# Designing a minibinder for a Vulcanisaeta SpoVT-AbrB protein

The target is a SpoVT-AbrB domain-containing protein from Vulcanisaeta, possibly a single domain of it.

Target sequence: MTFTEEIKVGRKGLPVNELPYTIKVYINNQVLVPANLVRSLGLDKVKYVSVIMEYNGYKIEVDNVKLLRTRHTASRQFTIPKEIREKYGIRPFDNVTIHMIIPRQAPPPLKN

Starting binder sequence: QLTFESFDEVFRYLRRTTGGENVERIFRKAEEFAGDADRETKRIIAKQFIRLLLSVDPRLAAAFARLAERKLQ

The two are predicted to dock like this:
Amino acid sequence: MTFTEEIKVGRKGLPVNELPYTIKVYINNQVLVPANLVRSLGLDKVKYVSVIMEYNGYKIEVDNVKLLRTRHTASRQFTIPKEIREKYGIRPFDNVTIHMIIPRQAPPPLKN
Amino acid sequence: QLTFESFDEVFRYLRRTTGGENVERIFRKAEEFAGDADRETKRIIAKQFIRLLLSVDPRLAAAFARLAERKLQ
């Protein structure tokens, strides 16, 4: 889809206009990325992402997490890191707002 | 009609728009995460930025879309 076509689809209220979106965190601290958004943004082959999200008025930068596949749909999901959850008090079933999902090439090296 | 020759012009215009500073801040963080990204990653980011711009100024979103089409082929 061309960038100009993105404008037309967005103005019609079609699924491609799903940013930002607000969603409940799953019981396992994962956040869904809907299949329509995965397809419309071209994330089908992306393995790692950074996410800019919002929670309780805080703008939160989630750096370089694995974009997990689901078995039954084209959707993806990512786990909110424990450090982030503890810092901001994010719990399952809380609402988070996703602003941007940025592809990353590889995870940073692990450190002790 | 709005027409830009560079992405810098887009950001100068955005800063004068209500809500524009927040949208620019989000985009700049996205650029930091992306680093020296390939063309496909830049296109993915541009698609998302268009959606953010639609919430602020649809004319600006359209002008950015035309610029991105020229620059990110």

All structures and binding outcomes here are computational estimates, and none has been measured.

## Helix 3 and its neighbors

The first trial applies Ile26Met+Ala34Tyr+Arg51Ser+Leu54Phe to the binder. Ile26 rests on target Ile52, His99 and Met100, Ala34 grazes target Ile102, and Leu54 meets target Ile7. Arg51 forms a salt bridge with target Glu6 and hydrogen bonds to target Ser40 and the Val16 backbone. The variant scores far below the start, with no reliable placement on the target. Serine is too short to replace arginine's network, though any of the swaps could be responsible.

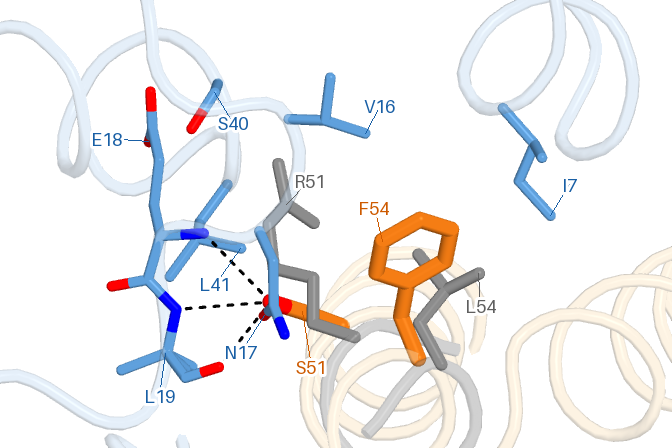
Arg51Ser and Leu54Phe near target Ile7, Val16 and Ser40, with old side chains gray, new ones orange and target residues blue. Throughout, dashed lines are the polar contacts of just the one model drawn; some don't hold up in repeat predictions, and the text doesn't count them.

Trial 2 is Thr41Ile+Ile45Val+Lys47Leu+Leu72Arg. Binder Thr41 and Ile45 touch target Pro103 and Ile102, respectively, while Lys47 lies against target Phe3 and Glu6, and Leu72 against Phe3. By the model, this design is far less likely to bind, and its position is uncertain. Removing a positive charge beside target Glu6 may contribute.

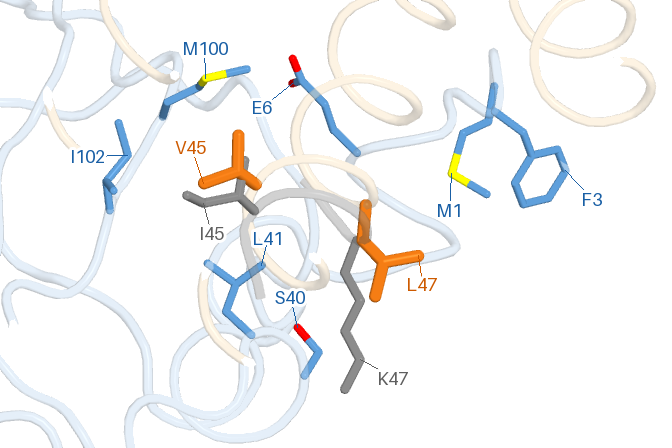
Lys47Leu and Ile45Val with target Phe3, Glu6 and Ile102.

Trial 3 changes only the binder loop residue that touches target Phe3: Leu72Trp. The swap is predicted to be very harmful, leaving no trustworthy complex. Tryptophan is hydrophobic like leucine, but its broad, rigid rings may not fit here.

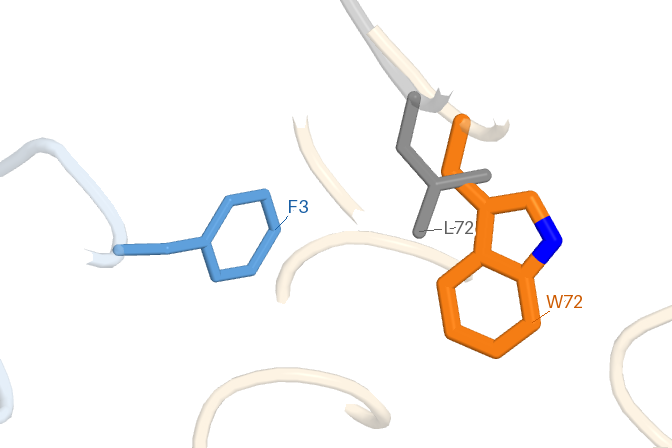
Leu72Trp beside target Phe3, overlaid on the earlier pose.

Trial 4 combines Lys29Tyr+Phe33Met+Arg51Gln+Ala68Glu. On binder helix 2, Lys29 pairs with target Glu61, and Phe33 covers target Ser50, Ile52, Glu61, Asp63 and Ile102. Arg51 pairs with target Glu6, and Ala68 touches target Phe3. The result is a much poorer predicted binder that finds no settled orientation. Plausibly it suffers from giving up both salt bridges while placing a charge against an aromatic ring.

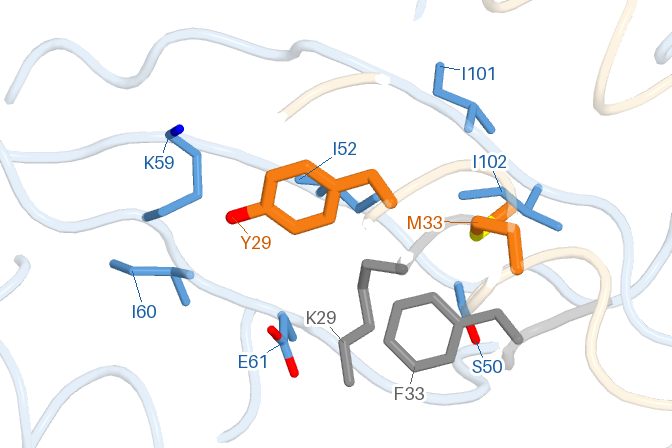
Phe33Met and Lys29Tyr near target Ile52, Glu61 and Ile102, overlaid on the earlier pose.

Trial 5 makes Ala46Gly+Arg51Gln+Leu54His+Ala61Leu. Binder Ala46 sits against target Phe3, Arg51 holds its polar network, Leu54 contacts target Ile7, and Ala61 just reaches that same isoleucine. This variant is inferior to the start by the score.

The binder shifts. Gln51 now touches target Glu18 and hydrogen bonds to the target's Leu19 backbone, His54 brushes target Glu18, and Gly46 and Leu61 make no lasting contact. Binder Arg43 and Lys47 leave target Phe3, and Lys29 leaves target Ile52. The new hydrogen bond apparently cannot make up for the lost salt bridge and packing.

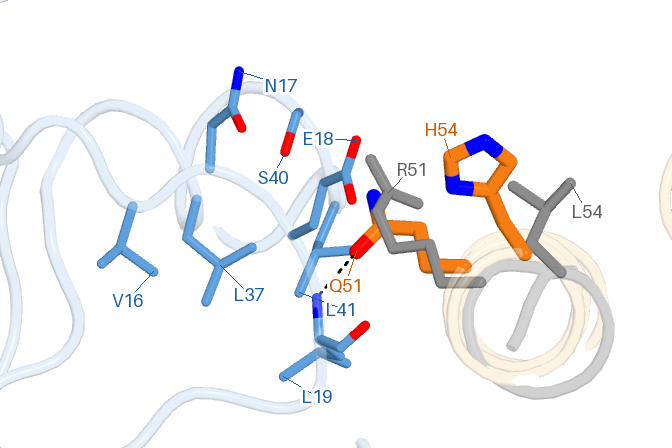
Arg51Gln and Leu54His near target Glu18, Leu19 and Ser40.

## Helices 2 and 4, facing the target's strands and N-terminus

Trial 6 tests Phe33Met alone, replacing the binder ring that spreads over the target's strands around Ile52 and Ile102. The swap is predicted to be harmless, with about the same score, and is not adopted. Met33 keeps the same partners, including a backbone hydrogen bond to target Arg104, although binder Lys29 slips off target Ile52. A flexible hydrophobic chain seems to serve as well as a ring, which points toward the other swaps as the problem in trial 4.

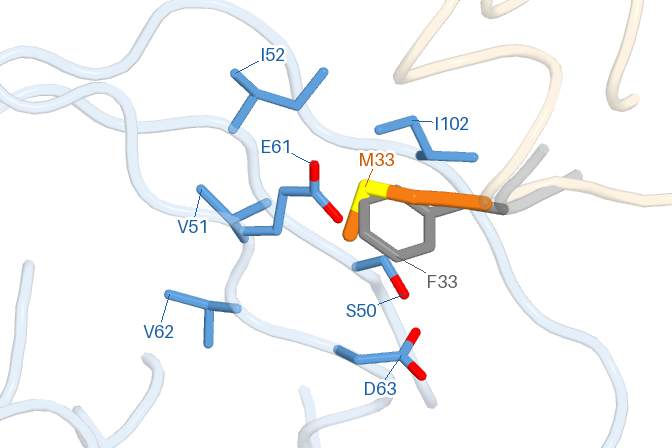
Phe33Met against target Ser50, Ile52, Glu61, Asp63 and Ile102.

Trial 7 is Glu69Trp. On binder helix 4, Glu69 lies against target Thr2 and Phe3 and hydrogen bonds to the Phe3 backbone. The variant scores far below the start and cannot be placed with confidence. A carboxylate is well suited to accepting hydrogen bonds from exposed amides at the beginning of a helix. Tryptophan cannot do that, and its bulk may add to the cost.

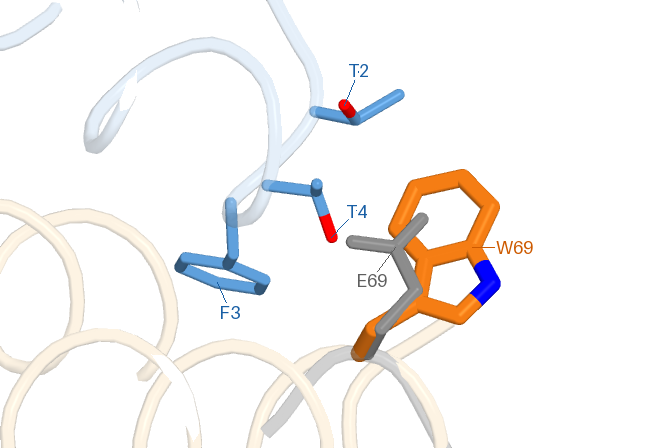
Glu69Trp near target Thr2, Phe3 and Thr4, overlaid on the earlier pose.

Trial 8 brings together Ala30Pro+Phe33Met+Ile45Phe+Glu69Leu. Binder Ala30 nestles against target Met100 and Ile102, Phe33 and Ile45 also meet Ile102, and Glu69 bonds to the target's Phe3 backbone. The model makes binding much less likely and offers no dependable arrangement. Since Met33 is tolerated alone, likelier causes are proline disrupting helix 2, crowding at position 45, or the missing carboxylate.

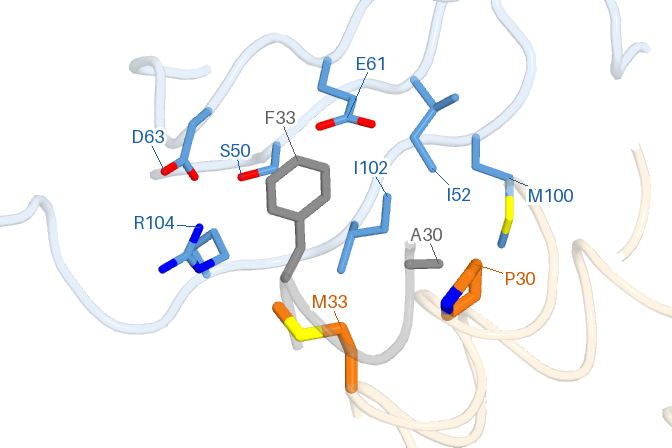
Phe33Met and Ala30Pro near target Ile52, Met100 and Ile102, overlaid on the earlier pose.

Trial 9 is Ala46Phe+Ile50Phe+Leu52Met+Ala61Asn. Binder Ala46 and Ile50 flank target Phe3, Ile50 and more faintly Ala61 touch target Ile7, and Leu52 contacts target Pro20 and Met100. By the score this design is greatly inferior, and its docking is unresolved. The added rings may overfill the space that receives the target's own phenylalanine.

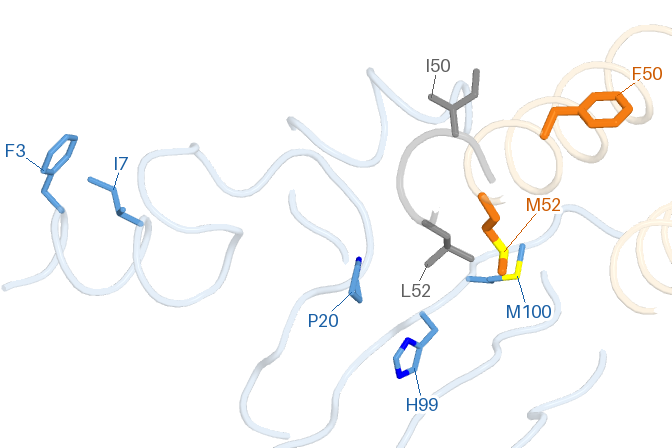
Leu52Met and Ile50Phe with target Phe3, Ile7, Pro20 and Met100.

Trial 10 introduces Lys29Asp+Phe33Gly+Ile50Leu+Ala68Leu. Binder Lys29 and Phe33 face target Ile52 and Glu61, while Ile50 and Ala68 border target Phe3. The set is predicted to be very harmful, and no convincing complex emerges. Aspartate could repel target Glu61, and glycine removes a hydrophobic cover, but the individual effects cannot be separated.

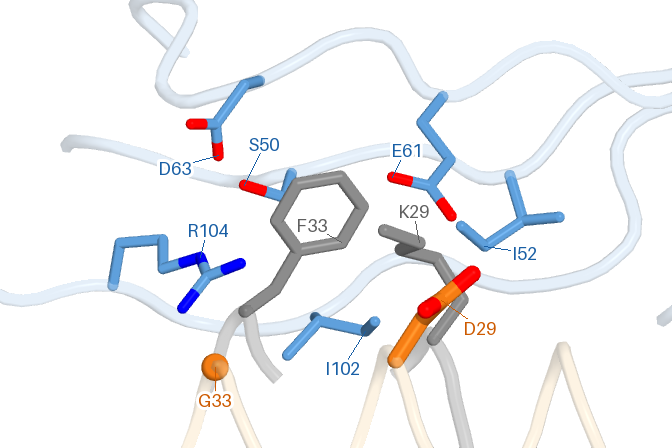
Phe33Gly and Lys29Asp near target Ile52, Glu61 and Ile102.

Trial 11 isolates Lys29Gly, removing the binder side chain that touches target Ile52 and forms a salt bridge with target Glu61. It gives a poorer predicted binder. Gly29 has no persistent partner, and binder Glu69 loses touch with target Thr2. Because the Ile52 contact also disappears in trial 6 without a penalty, the Glu61 pairing is probably the greater loss, though glycine may also loosen the helix.

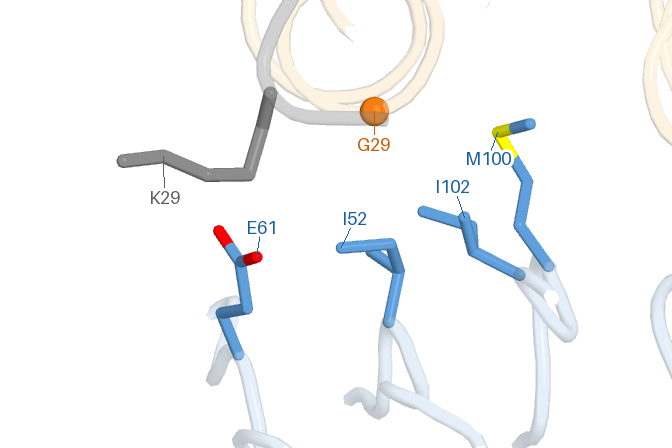
Lys29Gly near target Ile52 and Glu61.

Trial 12 makes Thr3Asp+Ala30Asp+Arg43Ile+Ala62Glu. Binder Thr3 has no regular contact with the target, Ala30 sits on target Met100 and Ile102, Arg43 leans on target Phe3, and Ala62 skims target Ile7 and Arg11. The variant scores far below the start, which remains the best design so far, and its placement is unreliable. Burying aspartate against hydrophobic residues at position 30 is a plausible cause.

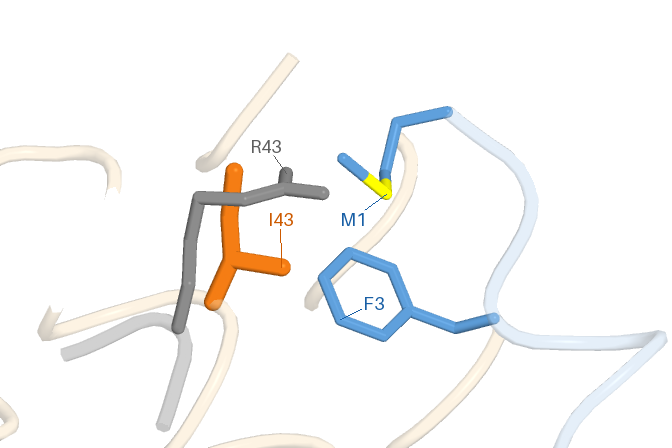
Arg43Ile beside target Met1 and Phe3.

## Helix 3 and the edges of the contact surface

Trial 13 is Phe33Leu+Lys47Arg+Leu54Glu+Ala62Glu. Binder Phe33 covers the target's strands, Lys47 touches target Phe3 and Glu6, Leu54 meets target Ile7, and Ala62 lies at the fringe of target Ile7 and Arg11. This is a far better predicted binder. It becomes the best design so far, and all four swaps carry forward.

Arg47 stays on target Phe3 while adding a salt bridge to target Glu6 and a hydrogen bond to the target's Leu41 backbone. Glu54 pairs with target Arg11, and Glu62 rests against target Ile7. Leu33 covers less, mainly target Ser50 and Ile52, and binder Leu72 loses target Phe3. Better charge matching around the target's N-terminal helix may explain the gain, but no swap is isolated. Ala62Glu also appears in trial 12, showing how a group's outcome can mislead about one member.

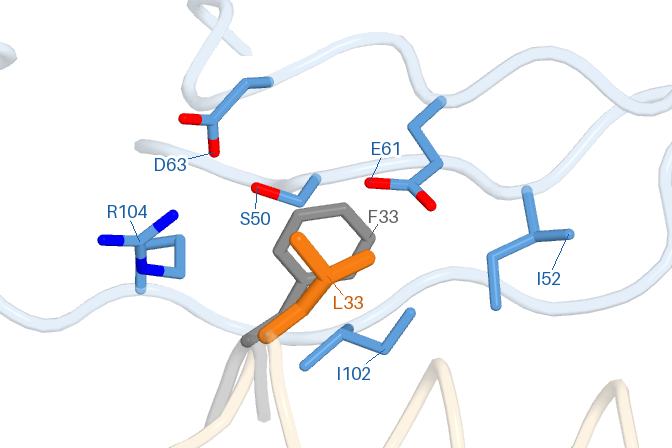
Phe33Leu near target Ser50, Ile52 and Ile102.

Trial 14 adds Ala30Trp+Leu33Asn+Glu54Asp+Glu69Ser to this new design. Binder Ala30 touches target Met100 and Ile102, Leu33 touches target Ser50 and Ile52, Glu54 pairs with target Arg11, and Glu69 bonds to the target's Phe3 backbone. The variant is far inferior to the best design so far by the score, with no clear binding position. Tryptophan may crowd a snug site, asparagine is a poor hydrophobic cover, and the shorter chains at 54 and 69 may fall short of their partners.

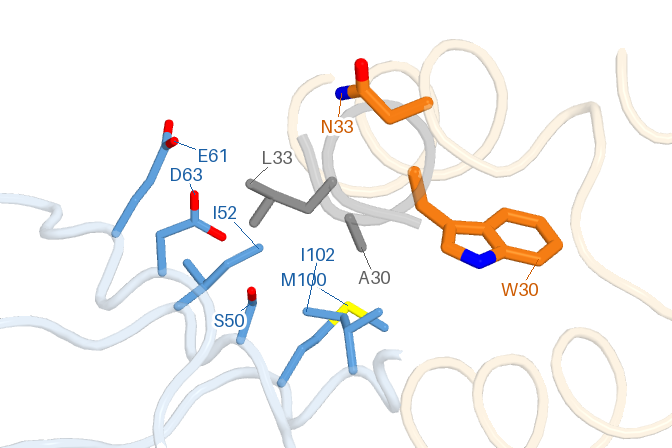
Leu33Asn and Ala30Trp near target Ile52, Met100 and Ile102, overlaid on the earlier pose.

Trial 15 tests Gln48Arg. Binder Gln48 sits among target Leu19, Leu41, Met100 and Ile101, and hydrogen bonds to the Ile101 backbone. By the model, the variant is far less likely to bind than the best design so far, and no credible complex forms. Glutamine's neutral amide can satisfy a backbone group in hydrophobic surroundings, where the longer, charged arginine probably fits badly.

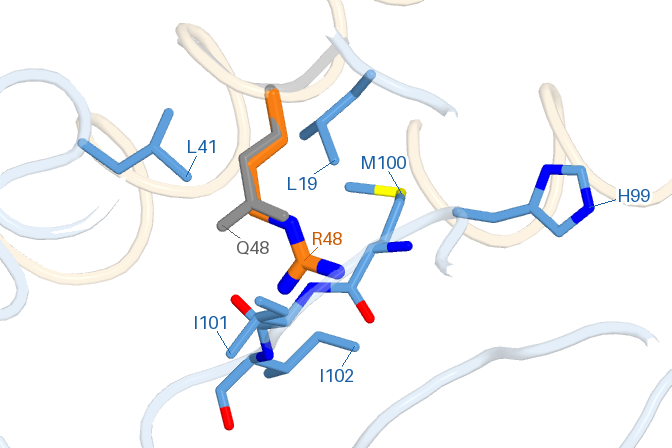
Gln48Arg among target Leu19, Leu41, Met100 and Ile101, overlaid on the earlier pose.

Trial 16 is Ser55Gln, at a binder position that only grazes target Pro20. The swap is predicted to be helpful and is kept. Gln55 reaches lightly along target Glu18, Leu19 and Pro20, and binder Leu72 regains target Phe3. These faint contacts do not clearly explain the improvement.

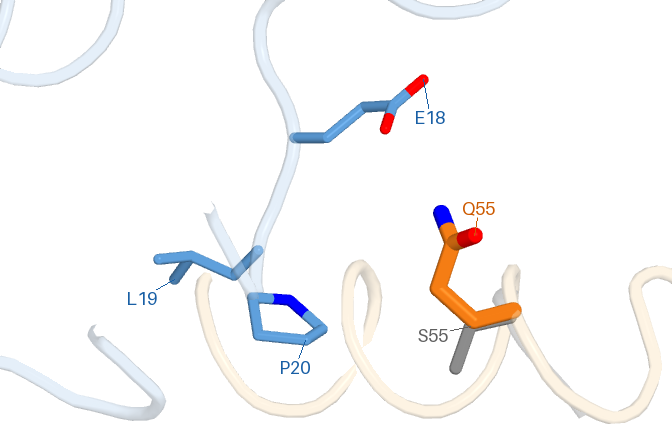
Ser55Gln beside target Glu18, Leu19 and Pro20.

## The whole interface

The best design overall comes from trial 16 and carries Phe33Leu+Lys47Arg+Leu54Glu+Ser55Gln+Ala62Glu. It scores far above the start, and its interface is predicted with confidence. The salt bridges from binder Arg47 and Glu54 do not persist in this model, so their importance is uncertain, whereas Arg47 keeps its backbone hydrogen bond.

Final binder sequence: QLTFESFDEVFRYLRRTTGGENVERIFRKAEELAGDADRETKRIIARQFIRLLEQVDPRLAEAFARLAERKLQ

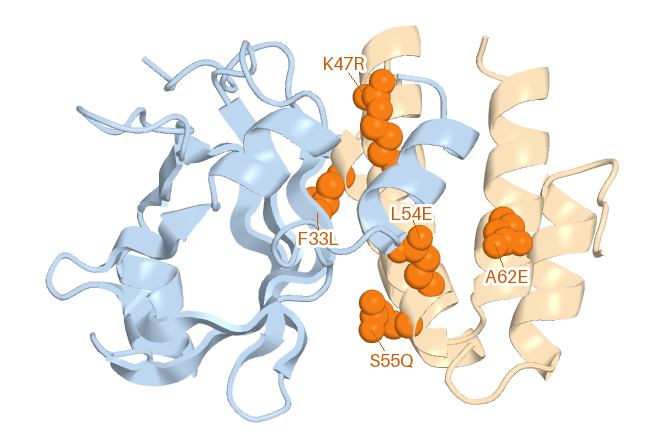
The final complex, with the target pale blue, the binder pale orange and side chains that differ from the start as orange spheres.

The predictions favor a binder that fits closely around two hydrophobic areas. Target Phe3 and Ile7 are met by small or aliphatic side chains at binder positions 46, 50, 65, 68 and 72. The target strands bearing Ile52, Met100 and Ile102 are met by binder Ile26, Ala30, Ile45 and Leu52, with leucine, methionine or phenylalanine acceptable at 33.

Among the polar positions, single swaps most directly support keeping binder Lys29 opposite target Glu61, neutral Gln48 at the target's Ile101 backbone and Glu69 at its Phe3 backbone, and placing glutamine at 55 beside target Pro20. Grouped swaps suggest arginines at binder 47 and 51, near target Glu6 and Leu41, and glutamates at 54 and 62, near target Arg11 and Ile7.

The predictions argue against tryptophan at binder 69 or 72, arginine at 48 and glycine at 29. More tentatively, they discourage large rings at 46 and 50, and charge, bulk or proline at 30.